The target was a response regulatory domain-containing protein from Paracoccaceae.

Target sequence: MGPHGTRHGGPAIALVCDAPAIGRRLAQDLECLGGSLRSYPAGPATRDALCADPPDLVIAVVMARDPSALCLCQSVGQTEPFAATRLVVLQDTCREIDHRRARALGADASLPLPCDPAQLREAALRLLAEHA

Starting nanobody, numbered sequentially along its chain: QVQLQESGGGLVQAGGSLRLSCAASGSSENVPLYGWYRQAPGKQRELVAVIGGGYTIYADSVKGRFTISRDNAKNTVYLQMDSLRPEDTAVYYCNARSFGSTRETYWGQGTQVTVSS

In silico complex, binder last:
């Protein structure tokens, strides 16, 4: 059981990514923010787990060849259990329609993959600092 | 309950320096995120600097001139402001934020910084 909802002080971050190598690299890039980070696959079990214990920030990887995380992004961006949860979408296609879709789903930021680690950290920290 | 007490504001000539302090008290242990914000007359409050998890971010307008730092033992956050400009004139607010099941945001009372030409 991931303890991110039971830890004190620091932000709880959920990383949703079906590609393990990409997920591990992103987790390394984010570990310096403090708090807890848990990795999840995209799917209904993840949505249920996150609803039960909403994190402060979700970072979701959406791949053009497998956009399965989009349904989860919609839940996080638009439903009440996640009202205090911020959402960053990372996408491997960066056409303007991809960014519009992310915003329509409720993403607070969208960034490309591969993502500059400094850009990712800045976006995450800024969203965690802002009052919703 | 976290209480934030700001100090160090005042009047300074352009090009000068000031250091703001924010002392946190009450149940302030393990607060992960502190920040400085400012509000000039007639403007919206804006982020100046944030520190959390050993990382810092700055508003573009202050990068290279301002430095946020944190003394965890004293539960105090500082904003070193160098090369001050009249445009930096504002009320500066300390902010603290906690996470998890008790998501809370705390603000200080503000301290006036006035930069004369």
């Amino acid at each position: 059981m991931g303890p991110h909802g039971t830890r004190h002080g620091g932000p709880a971050i959920a990383l949703v990514c079906d590609a393990p190598a990409i997920g591990r690299r992103l987790a390394q890039d984010l570990e310096c923010l403090g708090g807890s980070l848990r990795s999840y696959p995209a799917g209904p079990a993840t949505r249920d787990a996150l609803c039960a214990d909403p994190p402060d920030l979700v970072i979701a990887v959406v791949m053009a060849r497998d956009p399965s995380a989009l349904c989860l992004c919609q839940s996080v961006g638009q439903t009440e259990p996640f009202a205090a949860t911020r959402l960053v979408v990372l996408q491997d296609t960066c056409r303007e329609i991809d960014h519009r879709r992310a915003r329509a789903l409720g993403a607070d930021a969208s960034l490309p993959l591969p993502c500059d680690p400094a850009q990712l950290r800045e976006a995450a920290l800024r969203l965690l600092a802002e009052h919703a | 309950q976290v209480q934030l007490q700001e100090s160090g504001g005042g009047l300074v000539q352009a090009g000068g320096s000031l250091r703001l302090s924010c002392a946190a008290s009450g149940s302030s242990e393990n607060v992960p995120l502190y920040g400085w914000y400012r509000q000039a007359p007639g403007k919206q409050r804006e982020l100046v600097a944030v520190i959390g998890g050993g990382y810092t971010i700055y508003a573009d307008s202050v990068k290279g001139r301002f430095t946020i730092s944190r003394d965890n033992a004293k539960n105090t956050v500082y904003l070193q402001m160098d090369s001050l400009r009249p445009e930096d004139t504002a009320v500066y607010y300390c902010n603290a934020r906690s996470f998890g099941s008790t998501r809370e945001t705390y603000w200080g009372q503000g301290t006036q910084v006035t930069v004369s030409s």

Every structure and every effect on binding described here was computationally predicted, not measured.

The first step made the replacements Y55M, I57E and R103Q in the nanobody and was predicted to impair binding severely. Y55 and I57 in CDR2 had covered a helical patch around target L125, while R103 in CDR3 formed a salt bridge with target D56 and hydrogen-bonded to the neighboring backbone. The variant could not be placed reliably, and the loss could not be assigned to any one replacement. The starting design remained the baseline.

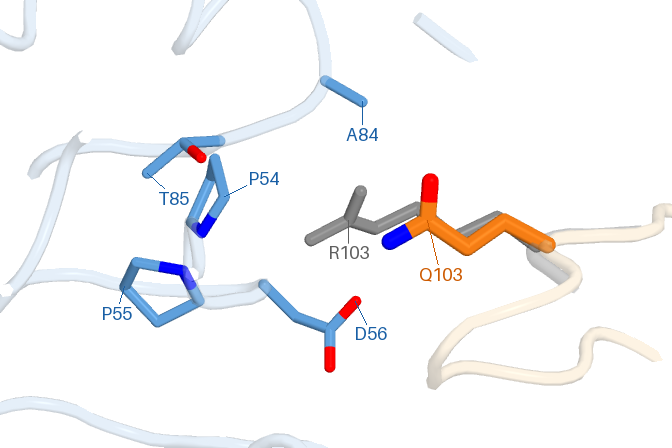
R103Q overlaid on the earlier pose near target P54, P55 and D56, with the old side chain gray, the new one orange and target residues blue. Throughout, dashed lines are the polar contacts of just the one model drawn; the text counts only contacts that most of the models share.

With P32Y, G53K and F99I, the nanobody was predicted to bind far worse. Its P32 had rested against target G9 and G10, and its F99 against target G10, P11, D56 and L128, whereas G53 made only glancing contact. No dependable pose emerged, perhaps because both side chains facing the glycine-rich loop had changed shape.

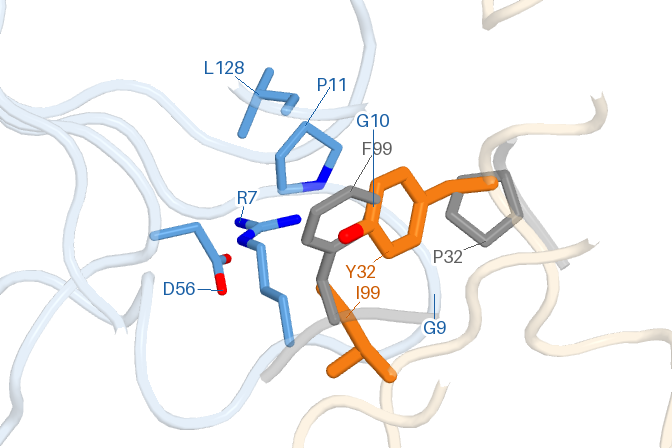
F99I and P32Y overlaid on the earlier pose beside target G9, G10, P11 and L128.

Combining P32Q, V50L, F99W and G100N also greatly impaired predicted binding. Besides altering the same loop-facing pair, this enlarged binder V50, which had touched target L125 and A129. Keeping an aromatic ring at position 99 was not enough to preserve a well-defined complex in this combination.

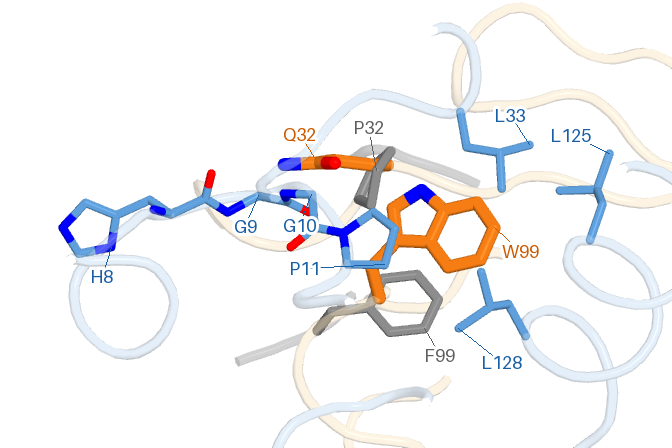
F99W and P32Q superimposed on the earlier pose near target G9, G10, P11 and L128.

F99R alone was predicted to make binding much worse. Arginine might seem a natural partner for target D56, but the nanobody lost its defined position. The flat, nonpolar phenyl ring probably mattered more, through its fit against target G10, P11 and L128, than any charge pairing on offer.

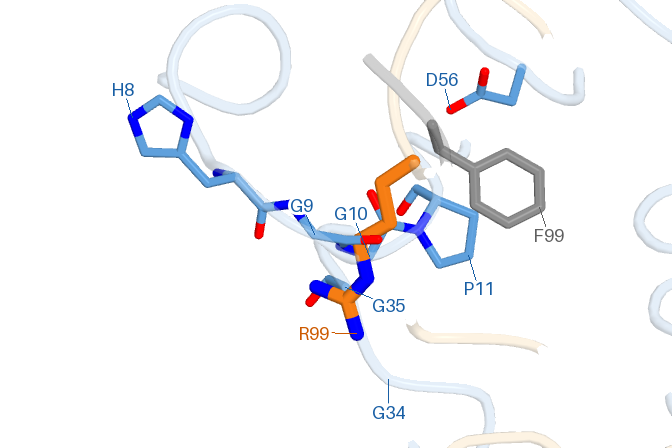
F99R overlaid on the earlier pose near target G10, P11 and D56.

Next came P32L, with a large predicted impairment of binding. Proline's contacts with target G9 and G10 gave way to an uncertain pose. Glycines let a partner approach the backbone closely, so the compact ring may have suited this surface, and its rigidity may also have held CDR1 in shape.

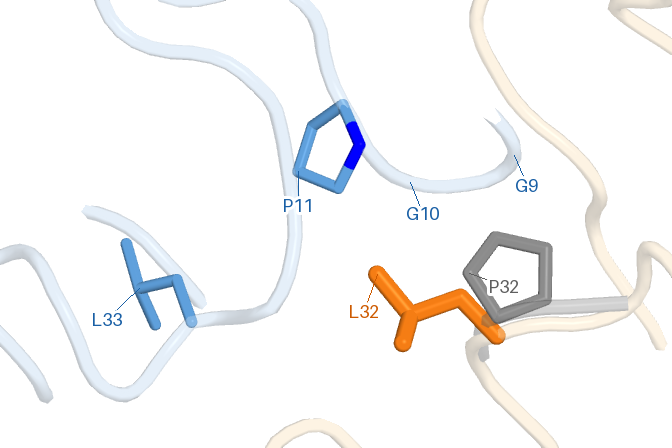
P32L beside target G9, G10 and P11.

The variant carrying P32M, Y55W and I57F was predicted to bind far worse. Larger rings replaced the side chains lying against target C32, R121, E122, L125 and R126, and no reliable placement was found. Since losing the proline had been damaging by itself, this said little about the aromatics.

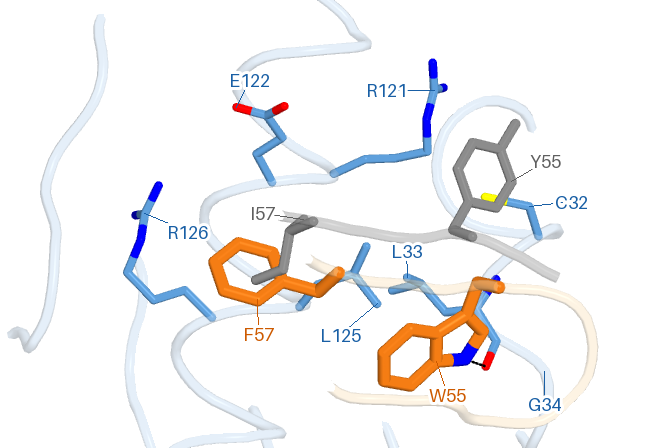
Y55W and I57F near target C32, R121, E122, L125 and R126.

T105S, in CDR3, was predicted to improve binding and became the new baseline. Threonine had made no steady contact, whereas serine hydrogen-bonded to target E130. Binder N95 and R97 also settled against E130, and R97 gained a hydrogen bond to the backbone of target A129, although binder L33 lost contact with A129 and R103 with target A84. Removing the methyl group may have let the hydroxyl reach the glutamate.

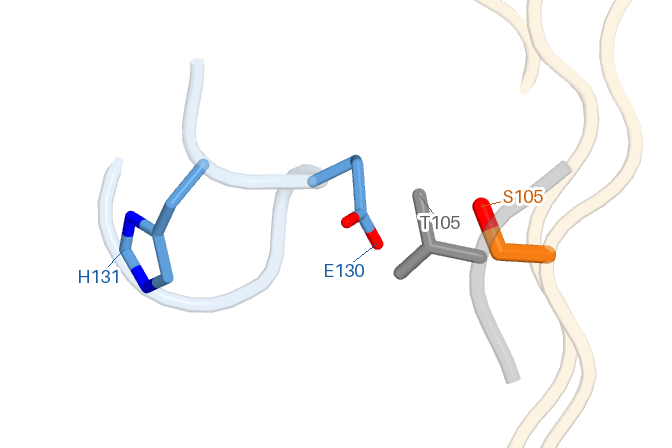
T105S beside target E130 and H131.

Adding G52A, G54S and I57L left predicted binding essentially unchanged. Leucine covered target E122, L125 and R126 as isoleucine had, A52 only grazed the target, and S54 found no steady partner. Elsewhere, binder L33 took over from V50 against target A129, and Y58 lost a backbone hydrogen bond to target R126. This variant was not kept.

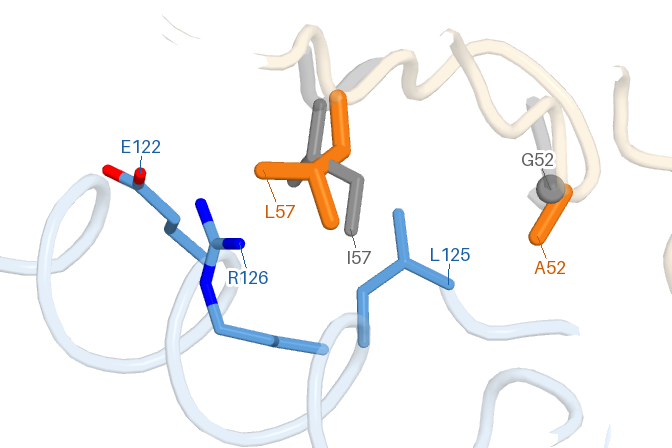
I57L and G52A near target E122, L125 and R126.

Together, E29A, N30R, I57L and S105D were predicted to impair binding. The CDR1 positions had been peripheral, and L57 retained the helix contacts. D105, however, hydrogen-bonded to target H131 instead of E130, and the pose shifted, with binder S27 and V31 losing target H8. Repulsion between the aspartate and E130 was a plausible contributor, though it was not tested alone.

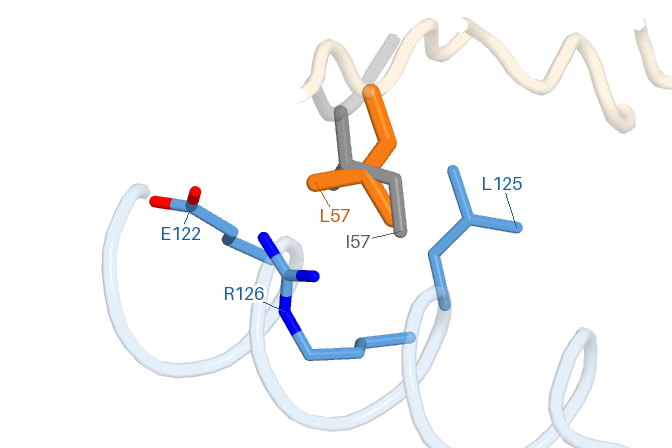
I57L against target E122, L125 and R126.

The next step brought G52A, Y55G, I57L and R103S, and the result was predicted to bind better. Glycine gave up the tyrosine's packing against target C32 and R121, and serine gave up the salt bridge to target D56. L57 held the helix, while A52 remained marginal. Binder P32 gained contact with target G9 and P11, and binder L33 traded target L125 for A129. The smaller side chains may have let the nanobody reseat, but the local contacts did not explain the gain. All four replacements entered the baseline.

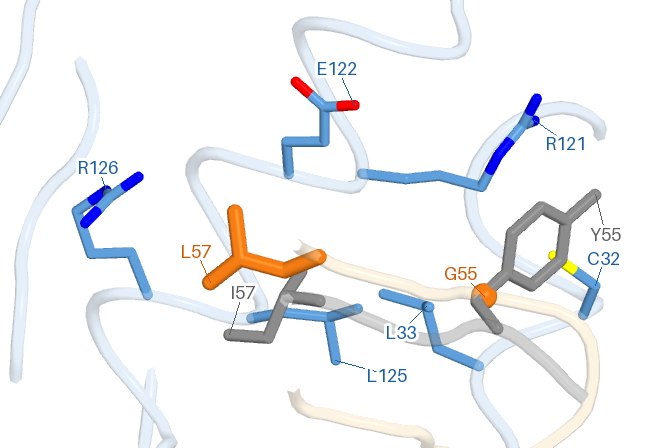
I57L and Y55G near target C32, R121, E122, L125 and R126.

Predicted binding became much worse with L33R, G54Q and G100K. Binder L33 had lain against target L128 and A129, G54 had shared a backbone hydrogen bond with target C32, and G100 had brushed target R7. The new pose was unresolved. Placing a charge on the nonpolar patch could have been responsible, as could losing the flexibility of either glycine.

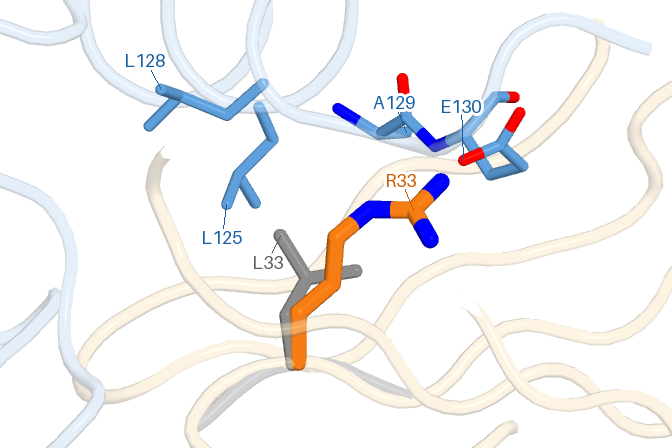
Binder L33R overlaid on the earlier pose near target L125, L128 and A129.

G55Y, R97K and S105D were predicted to impair binding sharply. The restored tyrosine again met target C32 and R121, but K97 hydrogen-bonded to the backbone of target A129 where arginine had bonded to that of L128. D105 lost the bond to target E130, and framework Y37 lost its hold on target E130 and A132. The pattern suggested that the network around E130 had loosened, without separating the roles of lysine and aspartate.

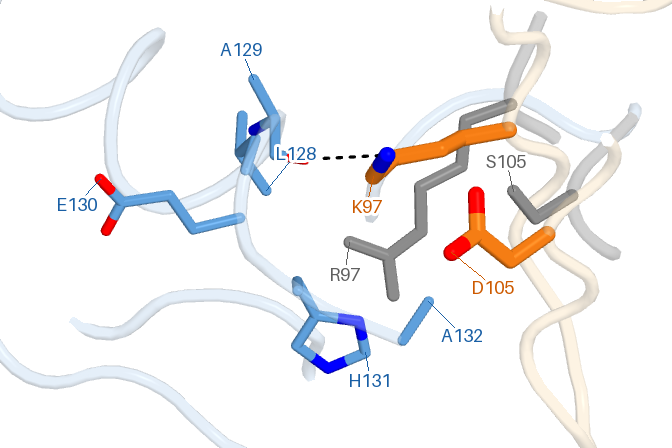
R97K and S105D beside target L128, A129, E130, H131 and A132.

With L33M, S98E and G100P, the nanobody was predicted to bind better, and all three joined the baseline. Methionine preserved the contacts with target L128 and A129, E98 had no steady partner, and P100 only skimmed target D56. The notable gain was next door, where binder S101 now hydrogen-bonded to D56 through both backbone and side chain, although contacts from P32 to target P11, V50 to target L125 and the F99 backbone to target G9 disappeared. Proline may have stiffened CDR3 in a useful shape, but its contribution was not isolated.

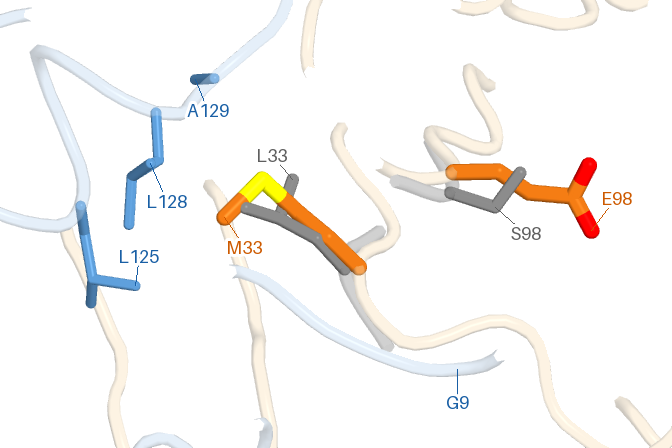
Binder L33M and S98E near target G9, L125, L128 and A129.

A step combining P32K, G53E, F99Q and P100F greatly impaired predicted binding. Binder G53 and P100 had touched the target only lightly, but P32 and F99 had covered its G9 to P11 stretch. Replacing those two rings with flexible polar side chains probably helped to leave the complex without a settled pose.

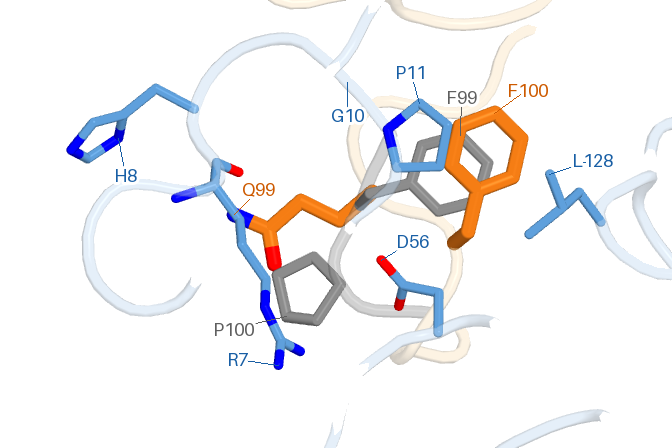
F99Q and P100F superimposed on the earlier pose near target G10, P11, D56 and L128.

L57K on its own was predicted to bind far worse. Leucine had lain across target E122, L125 and R126, and with lysine no trustworthy pose remained. Despite the nearby glutamate, this site apparently called for nonpolar contact with L125 and the aliphatic stems of its charged neighbors.

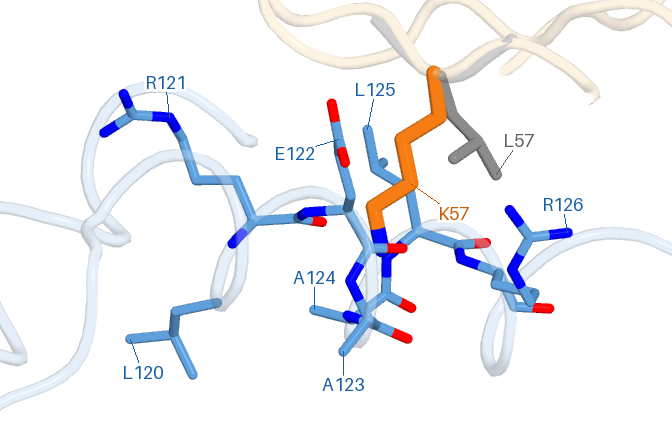
L57K overlaid on the earlier pose near target E122, L125 and R126.

The best design therefore carried L33M, G52A, Y55G, I57L, S98E, G100P, R103S and T105S, and was predicted to bind far better than the starting nanobody, with a confidently modelled interface.

Final sequence: QVQLQESGGGLVQAGGSLRLSCAASGSSENVPMYGWYRQAPGKQRELVAVIAGGGTLYADSVKGRFTISRDNAKNTVYLQMDSLRPEDTAVYYCNAREFPSTSESYWGQGTQVTVSS

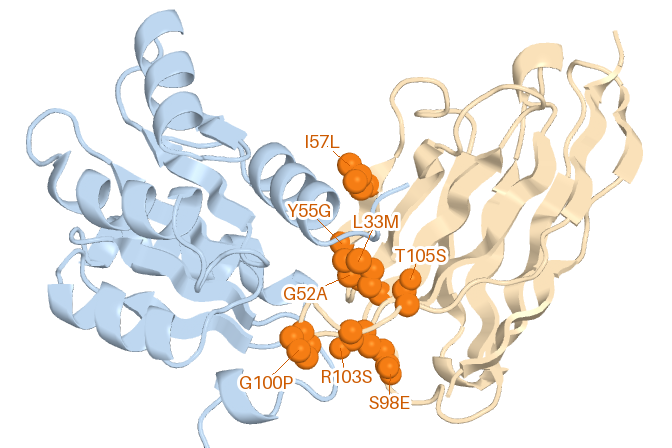
The whole final complex, with the target pale blue, the nanobody pale orange and side chains that differ from the start as orange spheres.

Overall, the predictions favored a binder that laid rings against the target's glycine-rich loop and aliphatic side chains against its C-terminal helix. That meant P32 and F99 for the loop and, for the helix, leucine or methionine at binder position 33 and leucine or isoleucine at 57. Around target E130 they favored a small, neutral hydrogen-bonding residue at 105, where serine was the only improvement traced to a single replacement, supported by binder Y37, N95, W107 and a salt bridge from R97. Binder S101 supplied hydrogen bonds to target D56, and G54 a backbone bond to target C32, while Y55 and R103 proved dispensable in the combination that removed them.

The predictions argued most directly against replacing binder P32 or F99, or putting a charge at 57. Arginine at 33, lysine at 97 and aspartate at 105 also looked unfavorable, though each was seen only alongside other replacements.